Editing an antibody Fv against the flagellar secretion chaperone FliS

The target was the bacterial flagellar secretion chaperone FliS: MVKTVYNYLENQVKNADPLDLVIMLYGKAIACLKISKNTIEAGLNTPEDVKKKAENLSKATEIIAYLQGSLNFEKGGEIAKNLNEVYQTLLNELLVANSRNDVQKIADSIEVLEKLKKTWEELKCQDQT

The starting Fv, numbered sequentially along each chain, was: VH: EVQLQQSGAELVKPGASVKLSCTASGFTFTDYYMHWVKQRPEQGLEWIGRISPGSGDTRYDPKFQGKATITADTSSNSAYLQVSSLTSEDTAVYYCARRRSPPFAMDYWGQGTSVTVSS VL: DIQMTQTTSSLSASLGDRVTISCRASQDLFVFLNWYQQKPDGTVKLLIYYAEKLHSGVPSRFSGSGSGTDYSLTISNLEQEDVATYFCQQDLGTAWTFGGGTKLEIK

Every structure and every change in binding described here was a computational prediction, unconfirmed by measurement.

The first candidate carried heavy P102L/light L92F. Heavy Pro102, in CDR-H3, lay against target Glu93, Asp108 and Val112, and light Leu92, in CDR-L3, touched target Asn82. With these edits, the starting design was predicted to be far outperformed, and the candidate became the reference, the best design so far. Heavy Leu102 now rested on target Thr89 and Leu90, while light Phe92 reached target Ile79 as well as Asn82. Both larger side chains probably covered more nonpolar surface, though their shares could not be separated here.

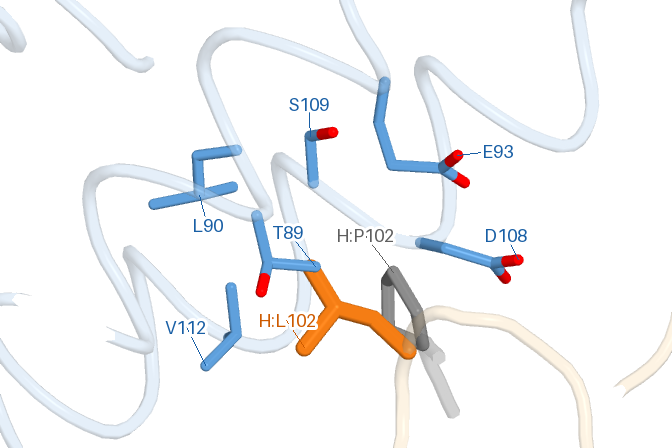
Heavy P102L near target Thr89, Leu90, Glu93, Asp108 and Val112, with the old side chain gray, the new one orange and target residues blue. Only one of the repeated predictions is pictured each time, with dashes for its possible hydrogen bonds; the text counts only contacts that most of the models share.

Next came heavy R59W/light Y50F. Heavy Arg59, in CDR-H2, formed a salt bridge with target Glu85. Light Tyr50, in CDR-L2, touched target Glu111, Val112 and Lys115, with a backbone hydrogen bond to that lysine. Predicted binding was far worse than that of the reference. Light Phe50 kept the packing without the hydrogen bond, and heavy Trp59 found no steady partner. Losing polar contacts was the likely cost, even though heavy Arg50 took over the bridge to target Glu85.

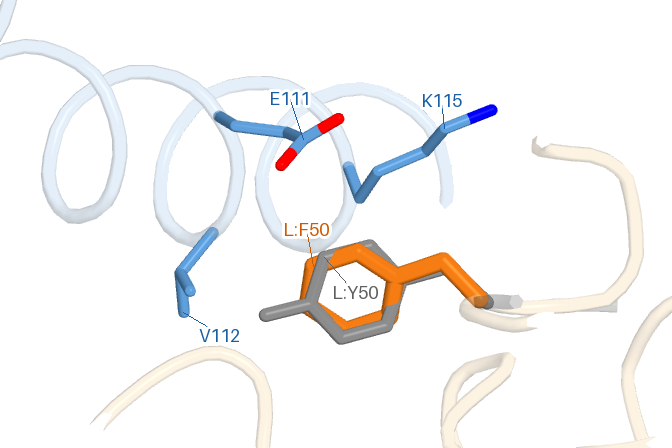
Light Y50F beside target Glu111, Val112 and Lys115.

Light D28Q/F92Y changed Asp28 in CDR-L1, which touched target Ile79, and Phe92, which touched target Ile79 and Asn82. It seemed to leave computed affinity much lower. Light Gln28 only grazed target Thr119, and light Tyr92 retained just target Asn82. Both had let go of the isoleucine, whose nonpolar surroundings perhaps suited the added hydroxyl poorly.

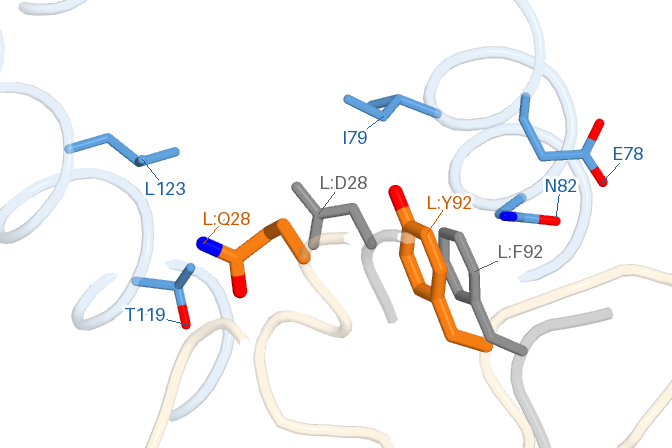
Light D28Q/F92Y with target Glu78, Ile79, Asn82, Thr119 and Leu123.

Heavy R100K exchanged one positive residue for another in CDR-H3, where the arginine formed a salt bridge with target Asp108. The reference was predicted to be outperformed, so this candidate replaced it. The lysine kept the same bridge, and light Asp28 lost its contact with target Ile79. Those contacts did not explain the gain.

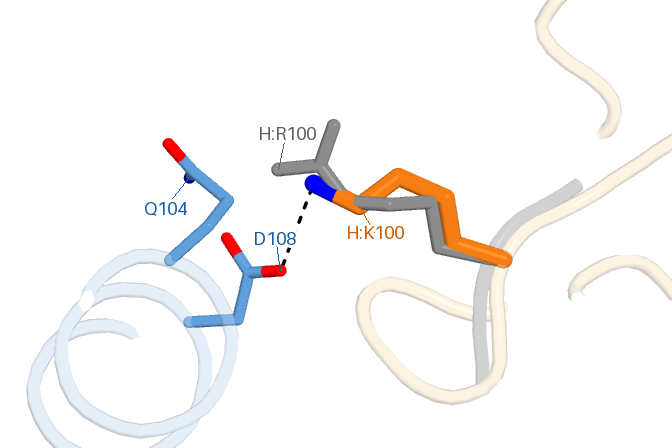
Heavy R100K beside target Gln104 and Asp108.

Light F92L restored the original leucine where the phenylalanine now lay against target Ile79, Asn82 and Leu83. Modelled binding was far worse than that of the reference. The leucine touched only target Asn82, and CDR-H3 contacts shifted too, with heavy Lys100 losing its salt bridge. This single edit showed that the ring mattered in its own right, probably by reaching nonpolar residues that leucine missed.

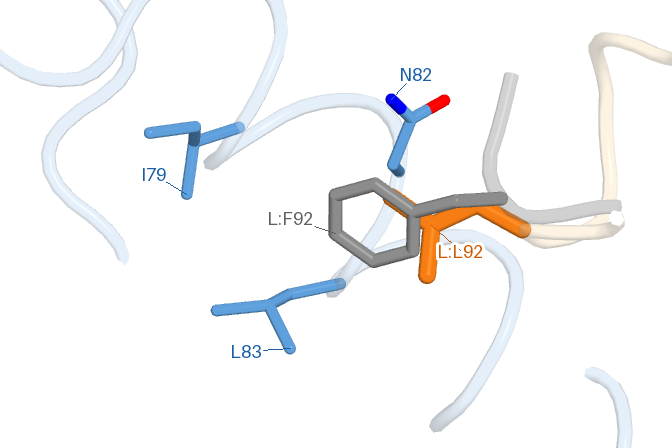
Light F92L with target Ile79, Asn82 and Leu83.

Light F32Y added a hydroxyl to a CDR-L1 ring nestled against target Val86, Val112 and Leu116. This appeared to leave predicted affinity much lower. The Fv could no longer be placed reliably on FliS, so no new contacts could be read. A plausible reason was the cost of burying a polar group among three side chains unable to hydrogen-bond with it.

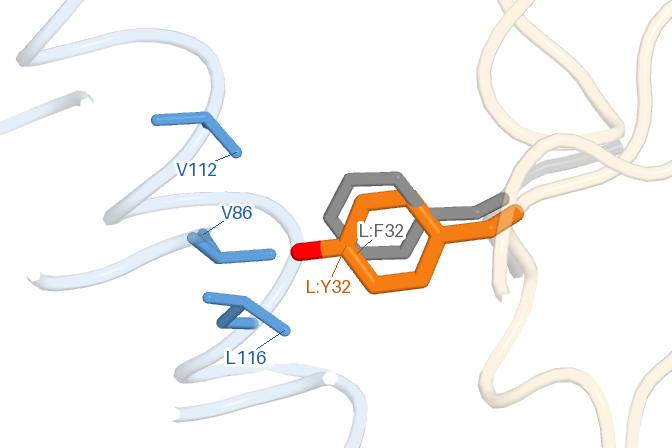
Light F32Y laid onto the reference pose, with target Val86, Val112 and Leu116.

Light Y49R altered a framework tyrosine that both leaned on target Glu111 and hydrogen-bonded to it. The reference was expected to remain the better binder. The arginine made a salt bridge with that glutamate, but the packing was gone, and light Phe30 lost target Leu116. Apparently a charge pair did not repay what the ring had supplied.

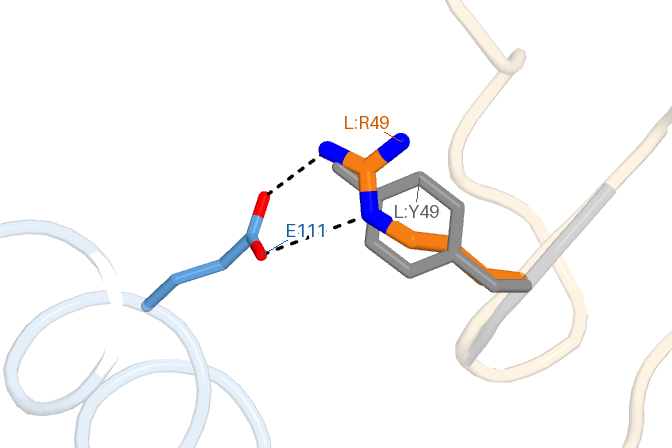
Light Y49R beside target Glu111.

In heavy D31W/P103L, the outgoing Asp31 of CDR-H1 had a salt bridge with target Arg100, while Pro103 of CDR-H3 only brushed target Glu111. Computed binding was far worse than that of the reference, and the arrangement of the complex was uncertain. Lost charge, added bulk or a looser loop could each have been responsible.

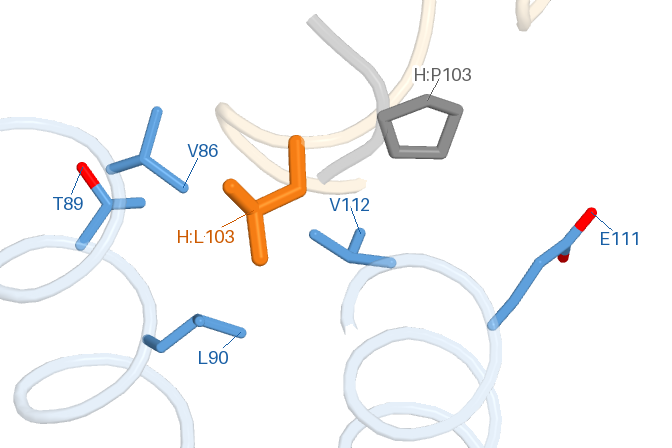
Heavy P103L with target Val86, Thr89, Leu90, Glu111 and Val112.

Then came light F30L/E52D. Light Phe30, in CDR-L1, spread across target Ile79, Leu116, Thr119, Trp120 and Leu123, and light Glu52, in CDR-L2, lay against target Lys115 in a salt bridge. The pair seemed to leave predicted affinity higher, making this the new reference. Light Leu30 kept target Leu116 and Trp120, light Asp52 kept the bridge, and light Asp28 regained target Ile79. The smaller side chains may have fitted more comfortably, though neither could be credited alone.

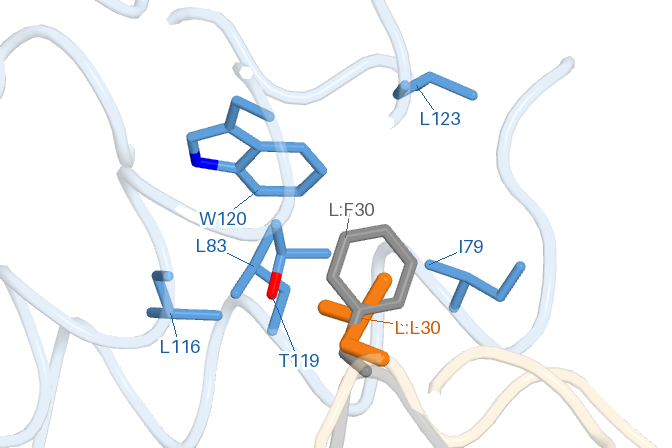
Light F30L among target Ile79, Leu83, Leu116, Thr119, Trp120 and Leu123.

Another candidate combined heavy K100R with light A51I/T94P. Heavy Lys100 bridged to target Asp108, light Ala51 in CDR-L2 had no lasting target contact, and light Thr94 in CDR-L3 grazed target Asn82. The reference was predicted to be outperformed, and all three edits were carried forward. Contacts at those positions stayed much the same. Elsewhere, light Val31 gained target Leu116, while the losses included the bridge from heavy Arg59 to target Glu85. Since lysine had earlier been favored over arginine, the light edits may have helped by shaping their loops, but the contacts left this open.

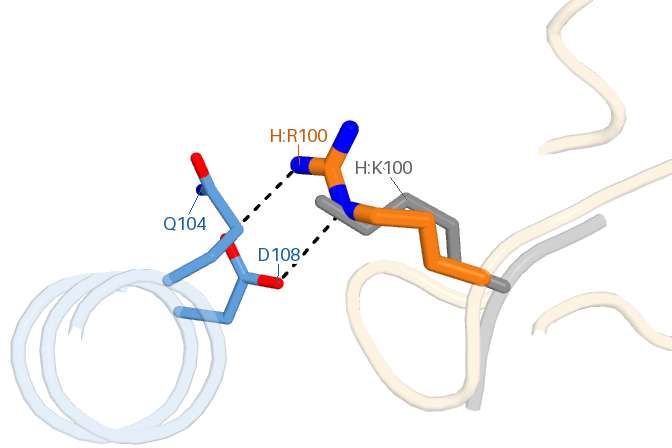
Heavy K100R beside target Gln104 and Asp108.

Heavy S101G/F104L was tried together with light F92R. In CDR-H3, heavy Ser101 hydrogen-bonded to target Glu93 and heavy Phe104 touched target Thr89, while light Phe92 covered target Ile79 and Asn82. Predicted binding was far worse than that of the reference, and no dependable placement emerged. Removing a hydrogen bond and two rings while putting a charge beside nonpolar surface offered several possible causes.

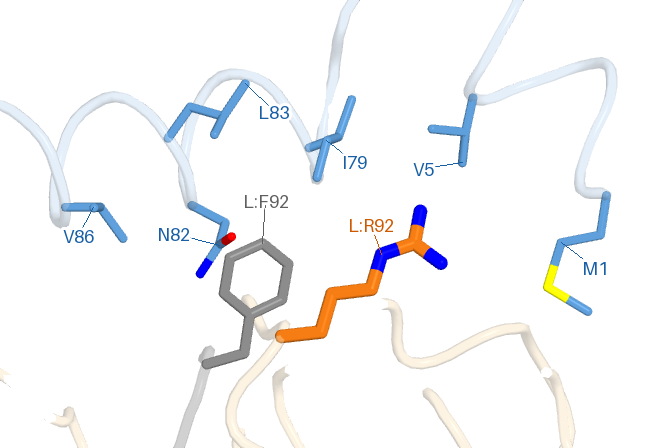
Light F92R with target residues including Ile79, Asn82, Leu83 and Val86.

Heavy R100I/light F92K replaced the arginine paired with target Asp108 and the ring resting on target Ile79 and Asn82. It appeared to leave modelled affinity much lower. Again the position of the Fv was uncertain. Isoleucine could not form the salt bridge, and lysine probably suited the nonpolar patch poorly, so either edit might have hurt.

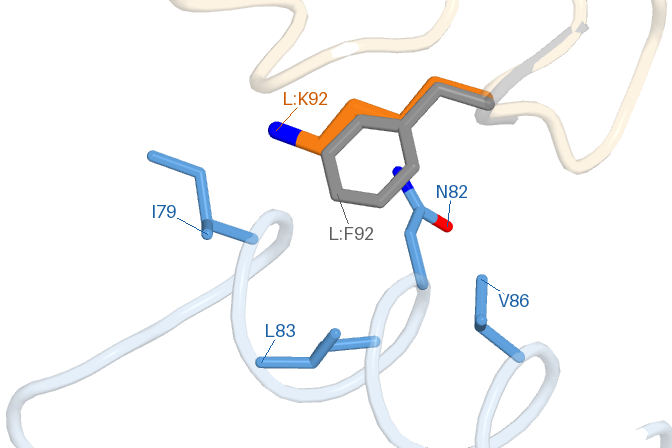
Light F92K laid onto the reference pose, with target Ile79, Asn82, Leu83 and Val86.

Light Q27P/V31A lay within CDR-L1, where Gln27 skimmed target Glu78, Ile79 and Asn82, and Val31 pressed against target Lys115 and Leu116. The reference was predicted to stay the better binder by a wide margin. Light Pro27 made no stable contact, and light Ala31 kept only target Lys115. Reduced packing or a constrained backbone may have outweighed gains elsewhere, including the restored bridge from heavy Arg59 to target Glu85.

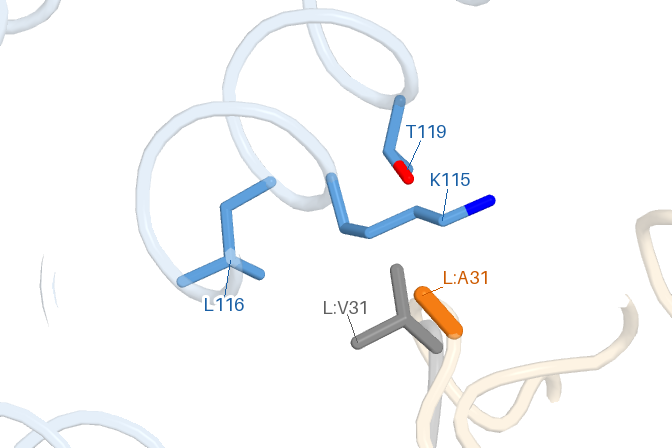
Light V31A beside target Lys115, Leu116 and Thr119.

Light D28F/F92L put a ring in place of Asp28, which scarcely reached target Ile79, and removed the one covering target Ile79 and Asn82. Computed binding was worse than that of the reference. Light Phe28 settled on target Thr119, while light Leu92 again held only target Asn82. The new ring may have softened the large loss seen with light F92L alone, although the reference had changed since then.

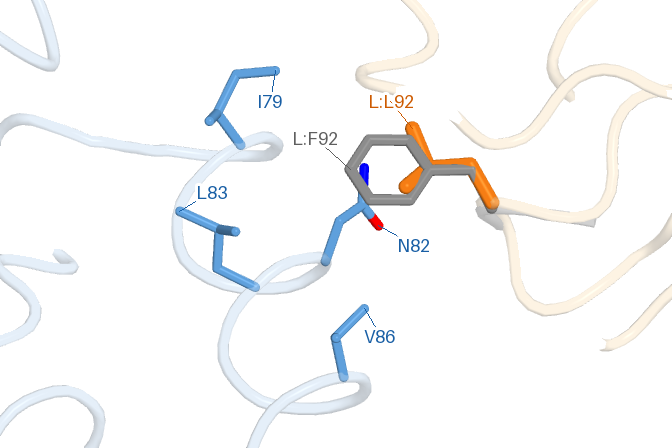
Light F92L with target Ile79, Asn82, Leu83 and Val86.

Heavy L102P/light P94D changed the leucine lying on target Thr89 and Leu90 and the proline brushing target Asn82. It seemed to leave predicted affinity much lower. The Fv shifted, with heavy Pro102 touching target Leu90, Asp108 and Val112, and light Asp94 bridging to target Lys81. Heavy Ser101 lost its hydrogen bond to target Glu93. Proline may have reshaped CDR-H3, but the accompanying edit could also have contributed.

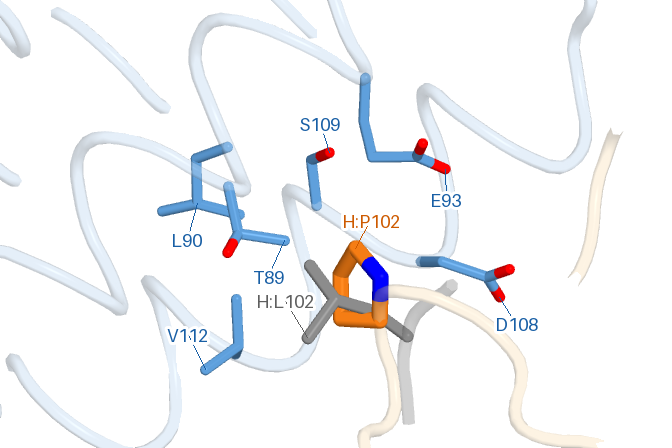
Heavy L102P near target Thr89, Leu90, Glu93, Asp108 and Val112.

The best design overall was therefore the reference established by heavy K100R with light A51I/T94P. It differed from the start by heavy P102L and light F30L/A51I/E52D/L92F/T94P, and was predicted to bind far better, with a confidently modelled interface.

Its sequence was: VH: EVQLQQSGAELVKPGASVKLSCTASGFTFTDYYMHWVKQRPEQGLEWIGRISPGSGDTRYDPKFQGKATITADTSSNSAYLQVSSLTSEDTAVYYCARRRSLPFAMDYWGQGTSVTVSS VL: DIQMTQTTSSLSASLGDRVTISCRASQDLLVFLNWYQQKPDGTVKLLIYYIDKLHSGVPSRFSGSGSGTDYSLTISNLEQEDVATYFCQQDFGPAWTFGGGTKLEIK

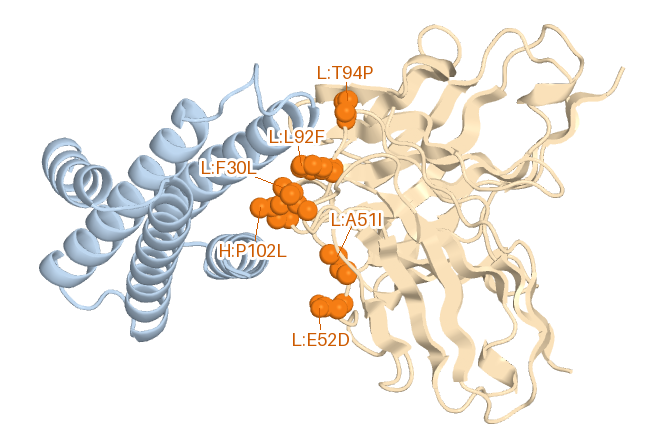
The whole final complex, with the target pale blue, the binder pale orange and side chains that differ from the start as orange spheres.

Taken together, the predictions favored nonpolar side chains against the FliS helices, with polar partners alongside. The clearest preferences were for phenylalanine at light 92, on target Ile79 and Asn82, and at light 32, on target Val86 and Val112. Light Leu30 and Val31 covered the area around target Leu116, and heavy Leu102 and Phe104 the area around target Thr89, though their support came only from combined edits.

Among polar contacts, the favored designs kept lysine or arginine at heavy 100 for target Asp108, serine at heavy 101 for target Glu93, an acidic residue at light 52 for target Lys115, and tyrosines at light 49 and 50 beside target Glu111. The predictions argued against a hydroxyl at light 32, leucine at light 92 and arginine at light 49, and every combination that put a polar or charged group at light 92 also fell far behind. On this surface, a well-fitted ring could be worth more to predicted binding than a new salt bridge.